How does a small protein grip a surface where charged and greasy groups lie side by side? Charges pay to leave water unless they find partners, while nonpolar groups need a close fit. This site on a bacterial DUF4258 domain-containing protein poses both problems, mixing arginines and acidic residues with tyrosine, valine and isoleucine.

The target: MIFLSSYGWRTNVNIKDIKDRILNGEYEFRKHALERASSRGINPFEIKEALLEGEIIESYPDDPRGSSCLIYGKSRKGKNLHIVCGLAHNIVWIITAYEPSEKEWINYRRRRE

The starting design, a 64-residue minibinder: QREYSEAELLILVDALVEGDSSSRREVAKIYRKMSREDKELFKELFREYAGENGDEELYREVLQ

Structure prediction before any mutation:
Amino acid sequence: MIFLSSYGWRTNVNIKDIKDRILNGEYEFRKHALERASSRGINPFEIKEALLEGEIIESYPDDPRGSSCLIYGKSRKGKNLHIVCGLAHNIVWIITAYEPSEKEWINYRRRRE
Amino acid sequence: QREYSEAELLILVDALVEGDSSSRREVAKIYRKMSREDKELFKELFREYAGENGDEELYREVLQ
Repeated sequence: MIFLSSYGWRTNVNIKDIKDRILNGEYEFRKHALERASSRGINPFEIKEALLEGEIIESYPDDPRGSSCLIYGKSRKGKNLHIVCGLAHNIVWIITAYEPSEKEWINYRRRRE
Repeated sequence: QREYSEAELLILVDALVEGDSSSRREVAKIYRKMSREDKELFKELFREYAGENGDEELYREVLQ
């Protein structure tokens, strides 16, 4: 079941839907997201690879546009990535990507606290 | 004391920069109630996300 916010951002997102969209080229980077990833040494192919092998590890229902989520995945060469995205207008929108710190994350999936 | 993760703050920054006026107002409300530490990190991420010159006017309209 799909529910849309007034902004059109989906409030219930699952990993299969995200992967299907990525495979079909139905994804975009939010403003400056690619530039920020590049400054961190992360290229868009690594982001795509990580999304295709990824799992949702957190959901952010408080996003005023609708729900966004945090995905953990690994690039083909083994780089561990966190990718924040949402789904609007049948497009996966990539908000940011980074390499998770082991100081903050256990097994890249659970927050240390 | 920090109450928001960096990912959560970036989501809000993105909503501020890319969202409609309703989303911007909601982010502004959340920002005003943030702790000092969260506000400082939000502003730092905003500058990184938005670029120094492109969104300064938006910053002044919403976060001041």

Nothing here is measured in a lab: every structure and outcome is a computed prediction. Each mutation is made in the binder, on the running best, which at first is the starting design.

## A15Q

The starting design has no reliable placement on the target, so Ala15, in its first helix, has no known partners. What does A15Q do?

The mutant is predicted to bind worse and is dropped. It cannot be placed reliably either, so contacts offer no explanation.

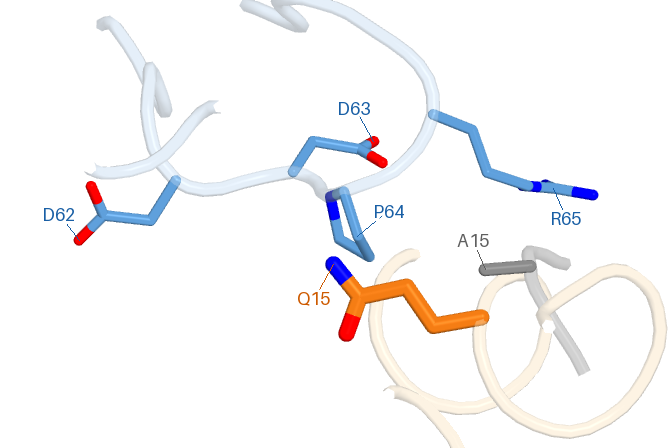
A15Q, with the old side chain gray, the new one orange, and target Asp62, Asp63, Pro64 and Arg65 blue. In every panel, a dashed line is a polar contact in that particular model; the text follows the consensus of the predictions, so the two can differ.

## E8A

Binder Glu8, in the same helix, also lacks assignable contacts. What happens when E8A trims it to a methyl group?

Predicted binding is better, and E8A is kept. The binder now settles into place, with Ala8 against target Tyr60. A small nonpolar group probably suits that ring better than a carboxylate.

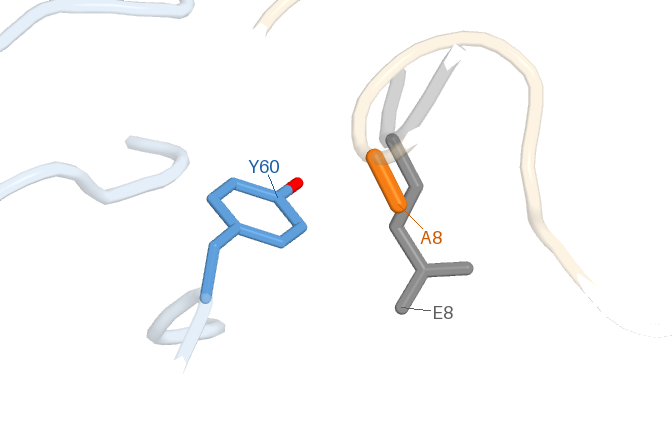
E8A beside target Tyr60.

## E18R

Further along the helix, binder Glu18 rests against target Arg30. How does the charge reversal E18R fare?

It is predicted to bind far worse, with no dependable placement. Repulsion between the arginines is the likely cause.

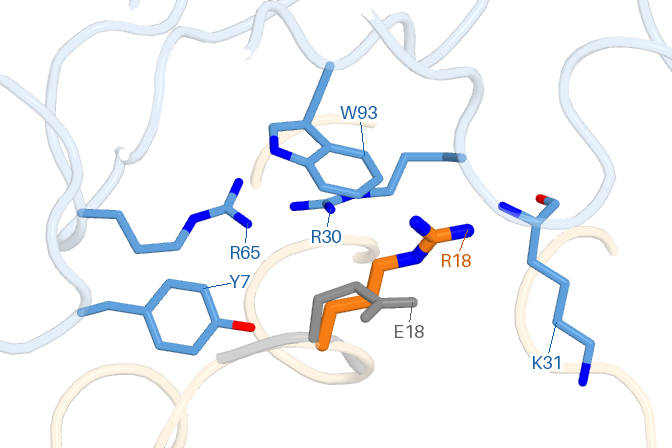
E18R laid onto the earlier pose, near target Arg30, Lys31 and Arg65.

## D14Y

Binder Asp14, in the first helix, forms salt bridges with target Arg30 and Arg65 and touches Ile95. What comes of D14Y?

Far worse binding is predicted, and the pose becomes uncertain. Tyrosine can stack with arginine, but apparently that cannot replace a compact negative charge.

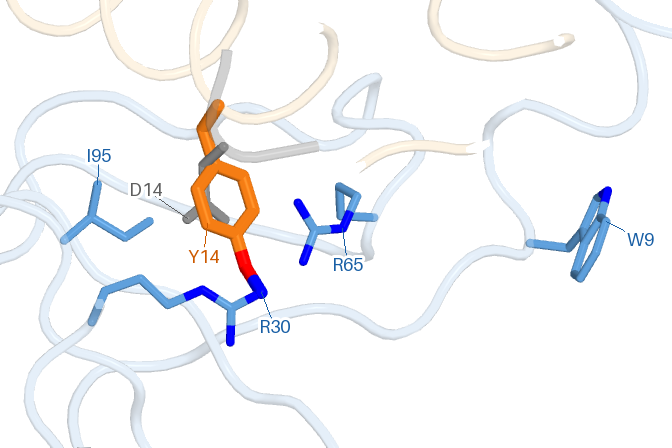
D14Y among target Trp9, Arg30, Arg65 and Ile95.

## I11E

One turn away, binder Ile11 nestles among target Tyr60, Asp63, Ser68 and Val84, its backbone hydrogen-bonded to Arg65. How does the site receive I11E?

This mutant is predicted to bind far worse and has no settled position. It probably sacrifices nonpolar packing while burying a charge near target Asp63.

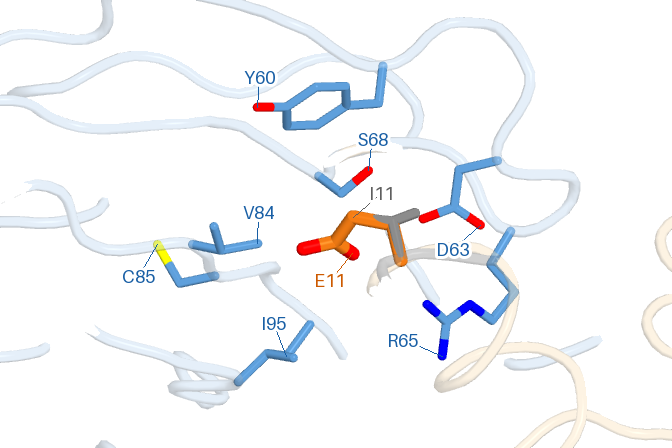
I11E laid onto the earlier pose, among target Tyr60, Asp63, Ser68 and Val84.

## A15E

In the running best, Ala15 touches target Pro64 and Arg65. What if A15E puts an acid beside that arginine?

The prediction is far worse binding, without a reliable pose. Any attraction is perhaps outweighed by crowding and the cost of taking a charge out of water.

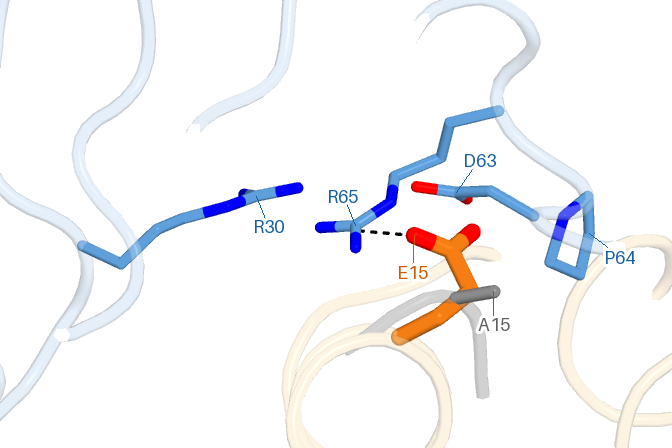
A15E near target Arg30, Asp63, Pro64 and Arg65.

## A15S

What about A15S, which adds a hydroxyl to that same alanine against target Pro64 and Arg65?

It too is predicted to bind far worse, and cannot be placed with confidence. Serine is small, so polarity may matter here as well as size.

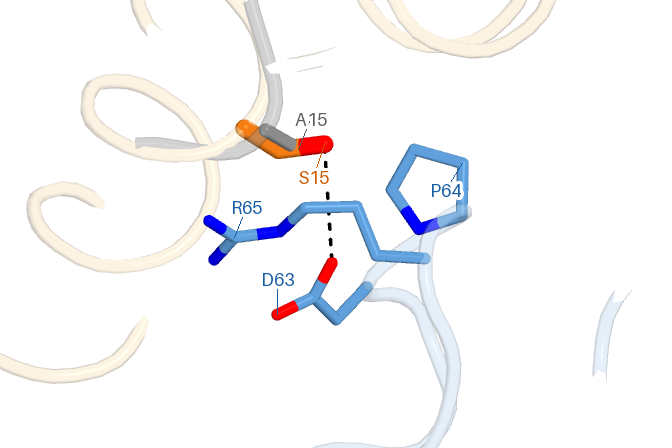
A15S beside target Asp63, Pro64 and Arg65.

## S23D

Binder Ser23, in the second helix, only grazes target Pro64 and Arg65. What does S23D change?

The mutant is predicted to bind better, so S23D joins E8A. Asp23 sits more fully against both residues, plausibly drawn by the arginine's charge, though no salt bridge appears. Meanwhile, binder Asp14 loses its packing with target Arg65 but keeps the salt bridge, and binder Asp20 leaves target Tyr7.

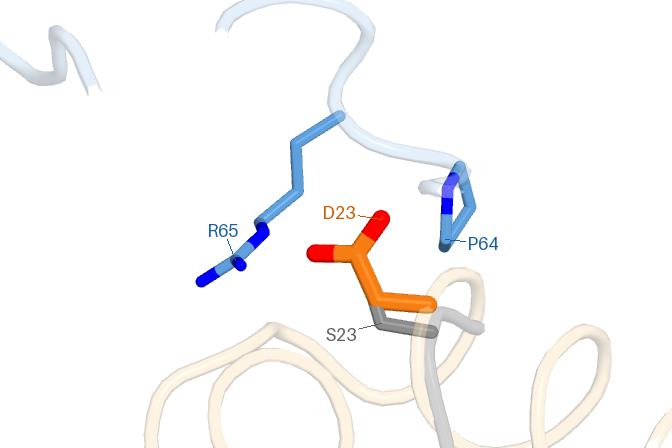
S23D beside target Pro64 and Arg65.

## D14Y with Asp23

Binder Asp14 still pairs with target Arg30 and Arg65 and touches Ile95. With Asp23 present, how does D14Y fare?

Predicted binding is again far worse, with no trustworthy placement. The added acid seems unable to stand in for Asp14.

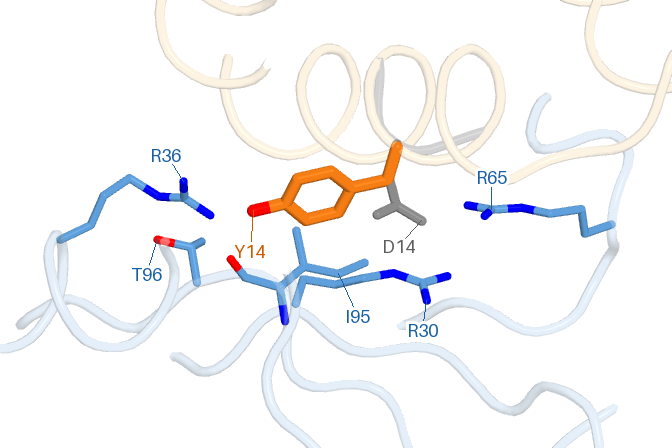
D14Y laid onto the earlier pose, near target Arg30, Arg65 and Ile95.

## A7P

Binder Ala7, early in the first helix, leans on target Tyr60. What follows from A7P?

The mutant is predicted to bind about as well and is not kept. Pro7 preserves the contact, and its missing backbone NH probably matters little near the start of a helix.

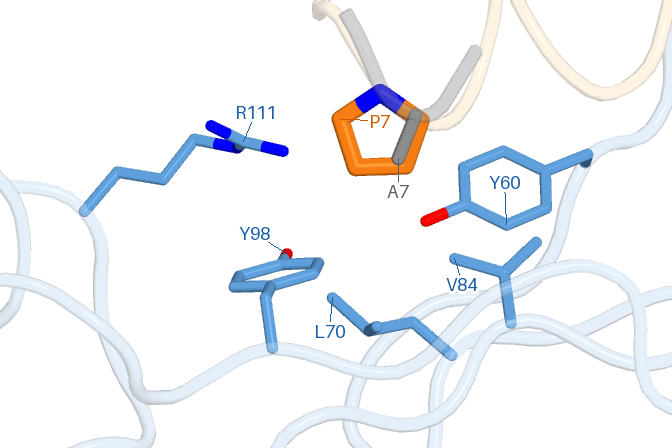
A7P near target Tyr60, Val84 and Tyr98.

## V27L

Binder Val27, in the second helix, touches target Pro64. What does the longer side chain of V27L do?

Predicted binding hardly changes, so valine stays. Leu27 finds no lasting partner and binder Leu12 leaves target Asp62, while binder Tyr4 and Asp14 gain packing with target Asp62 and Arg65, respectively. These shifts may cancel.

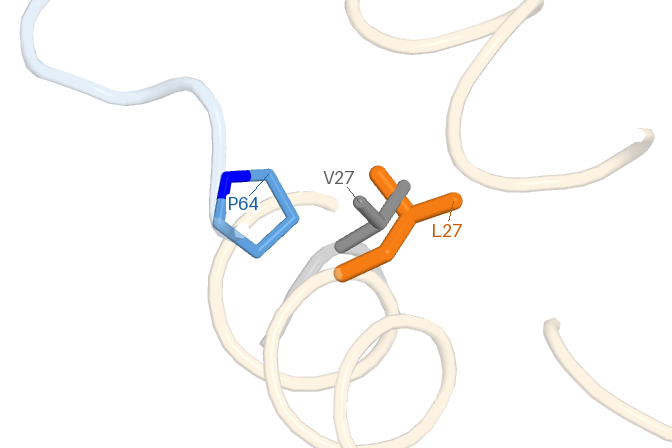
V27L near target Pro64.

## L10I

Binder Leu10, in the first helix, lies against target Ile95 and Thr96. What happens when L10I moves its branch point?

Better binding is predicted, and L10I enters the running best. Ile10 keeps only the Thr96 contact, but in the binder's third helix Glu48 and Tyr49 now meet target Arg36, and Glu48 forms a salt bridge with target Arg40. The new shape may let that helix sit closer.

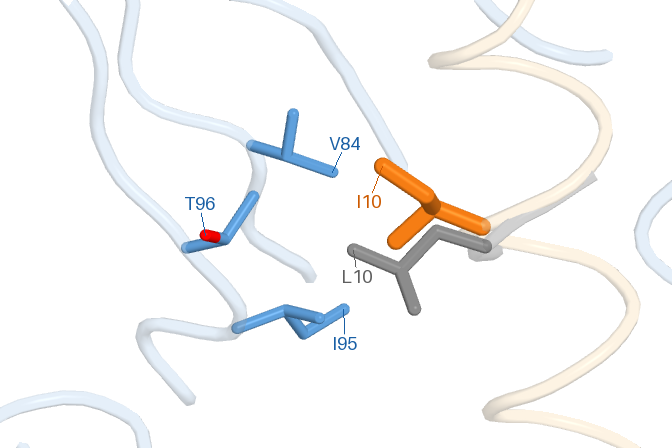
L10I beside target Val84, Ile95 and Thr96.

## I11E with Ile10

Binder Ile11 retains its packing with target Tyr60, Asp63, Ser68 and Val84, and its backbone bond to Arg65. What does I11E do in this setting?

Once more it is predicted to bind far worse and leaves the pose unresolved. The need for a nonpolar side chain here seems to persist.

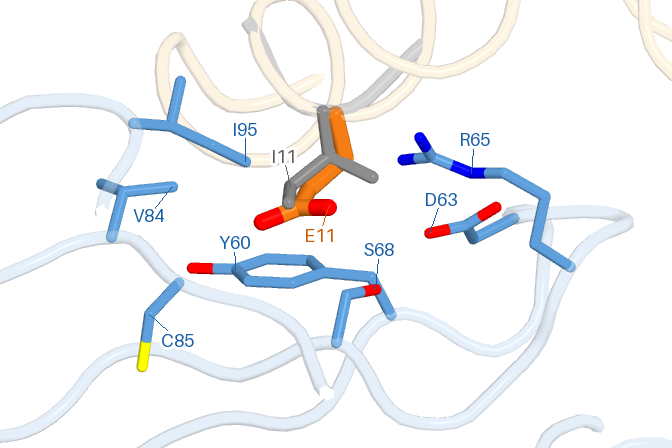
I11E laid onto the earlier pose, with target Tyr60, Asp63, Arg65 and Val84.

## A7W

Binder Ala7 touches only target Tyr60. What comes of adding an aromatic ring through A7W?

The mutant is predicted to bind far worse. Trp7 reaches target Tyr60, Val84, Thr96 and Tyr98, even hydrogen-bonding to the last. But binder Tyr4 and Tyr49 lose their respective hydrogen bonds to target Asp62 and Thr96, and binder Glu48 leaves target Arg36. The bulk probably levers other parts of the binder away.

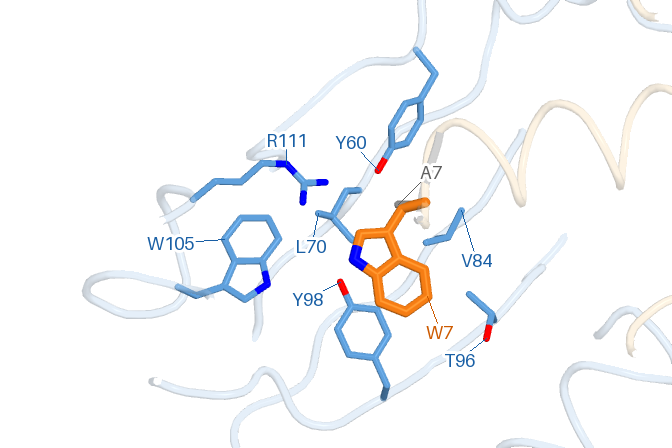
A7W among target Tyr60, Val84, Thr96 and Tyr98.

## D23M

Binder Asp23 rests on target Pro64 and Arg65. How does D23M, with its flexible nonpolar chain, compare?

Predicted binding is far worse. Met23 keeps both contacts and adds target Tyr7, but binder Tyr4 loses its hydrogen bond to target Asp62, binder Leu12 leaves that residue, and binder Ala15 leaves target Pro64. Aspartate's charge or compactness may help seat the first helix.

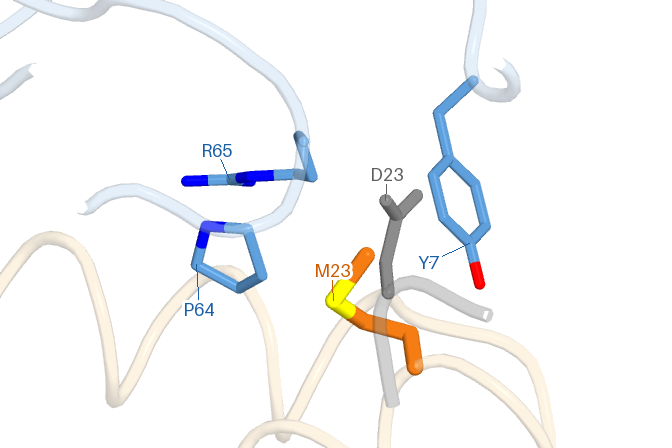
D23M near target Tyr7, Pro64 and Arg65.

## A7P with Ile10

Binder Ala7 still lies against target Tyr60. What does A7P do now that Ile10 is a turn away?

It is predicted to bind about equally well, and alanine remains. Pro7 holds the same contact, while binder Glu52 loses its packing with target Lys31 at little apparent cost.

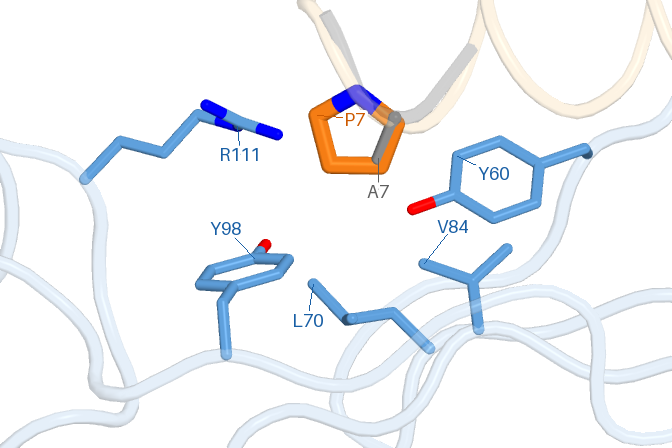
A7P with target Tyr60, Leu70 and Val84.

## A15N

Binder Ala15 remains against target Pro64 and Arg65. What does the amide of A15N bring?

It brings far worse predicted binding. Asn15 keeps those contacts and hydrogen-bonds to target Asp63 and Arg65. However, binder Ile11 loses its backbone bond to Arg65, and binder Leu12 and Asp23 part from target Asp62 and Pro64, respectively. Accommodating a larger, polar group seems to disturb the neighbours.

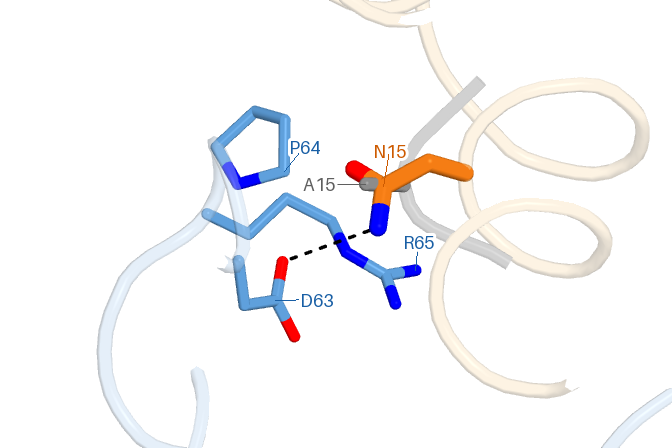
A15N beside target Asp63, Pro64 and Arg65.

## S21E

Binder Ser21, in the second helix, has no consistent contact with the target. What does another acid, from S21E, do?

Predicted binding is essentially unchanged, and the mutation is left out. Glu21 finds no steady partner either, suggesting that negative charge helps only where it is well placed.

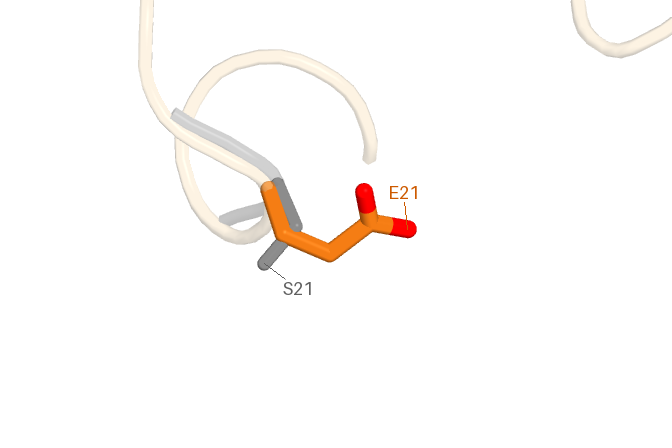
S21E, with no target residue close enough to draw.

## What the target asks of a binder

The overall best carries E8A, L10I and S23D. It has a confidently modelled interface and is predicted to bind far better than the start.

Its sequence: QREYSEAALIILVDALVEGDSSDRREVAKIYRKMSREDKELFKELFREYAGENGDEELYREVLQ

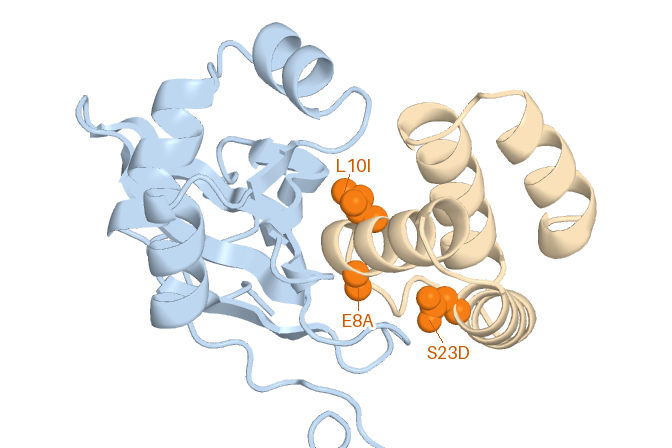
The final complex, with the target pale blue, the binder pale orange, and side chains changed from the start as orange spheres.

The predictions favor a first helix with a closely fitted nonpolar face: Ala8 against target Tyr60, Ile11 by target Tyr60 and Val84, and Ala15 against target Pro64 and Arg65. Binder position 7 accepts alanine or proline. Position 10 prefers isoleucine to leucine, perhaps because it helps binder Glu48 and Tyr49 engage the target.

They also favor acids facing the target's arginines: binder Asp14 between Arg30 and Arg65, binder Glu18 by Arg30, and binder Asp23 by Arg65. The changes tried at binder positions 21 and 27 matter little.

They disfavor replacing those acids, burying a charge at position 11, adding great bulk at 7, or putting even a small polar group at 15. A side chain that gains contacts of its own can still lower predicted binding when contacts elsewhere give way.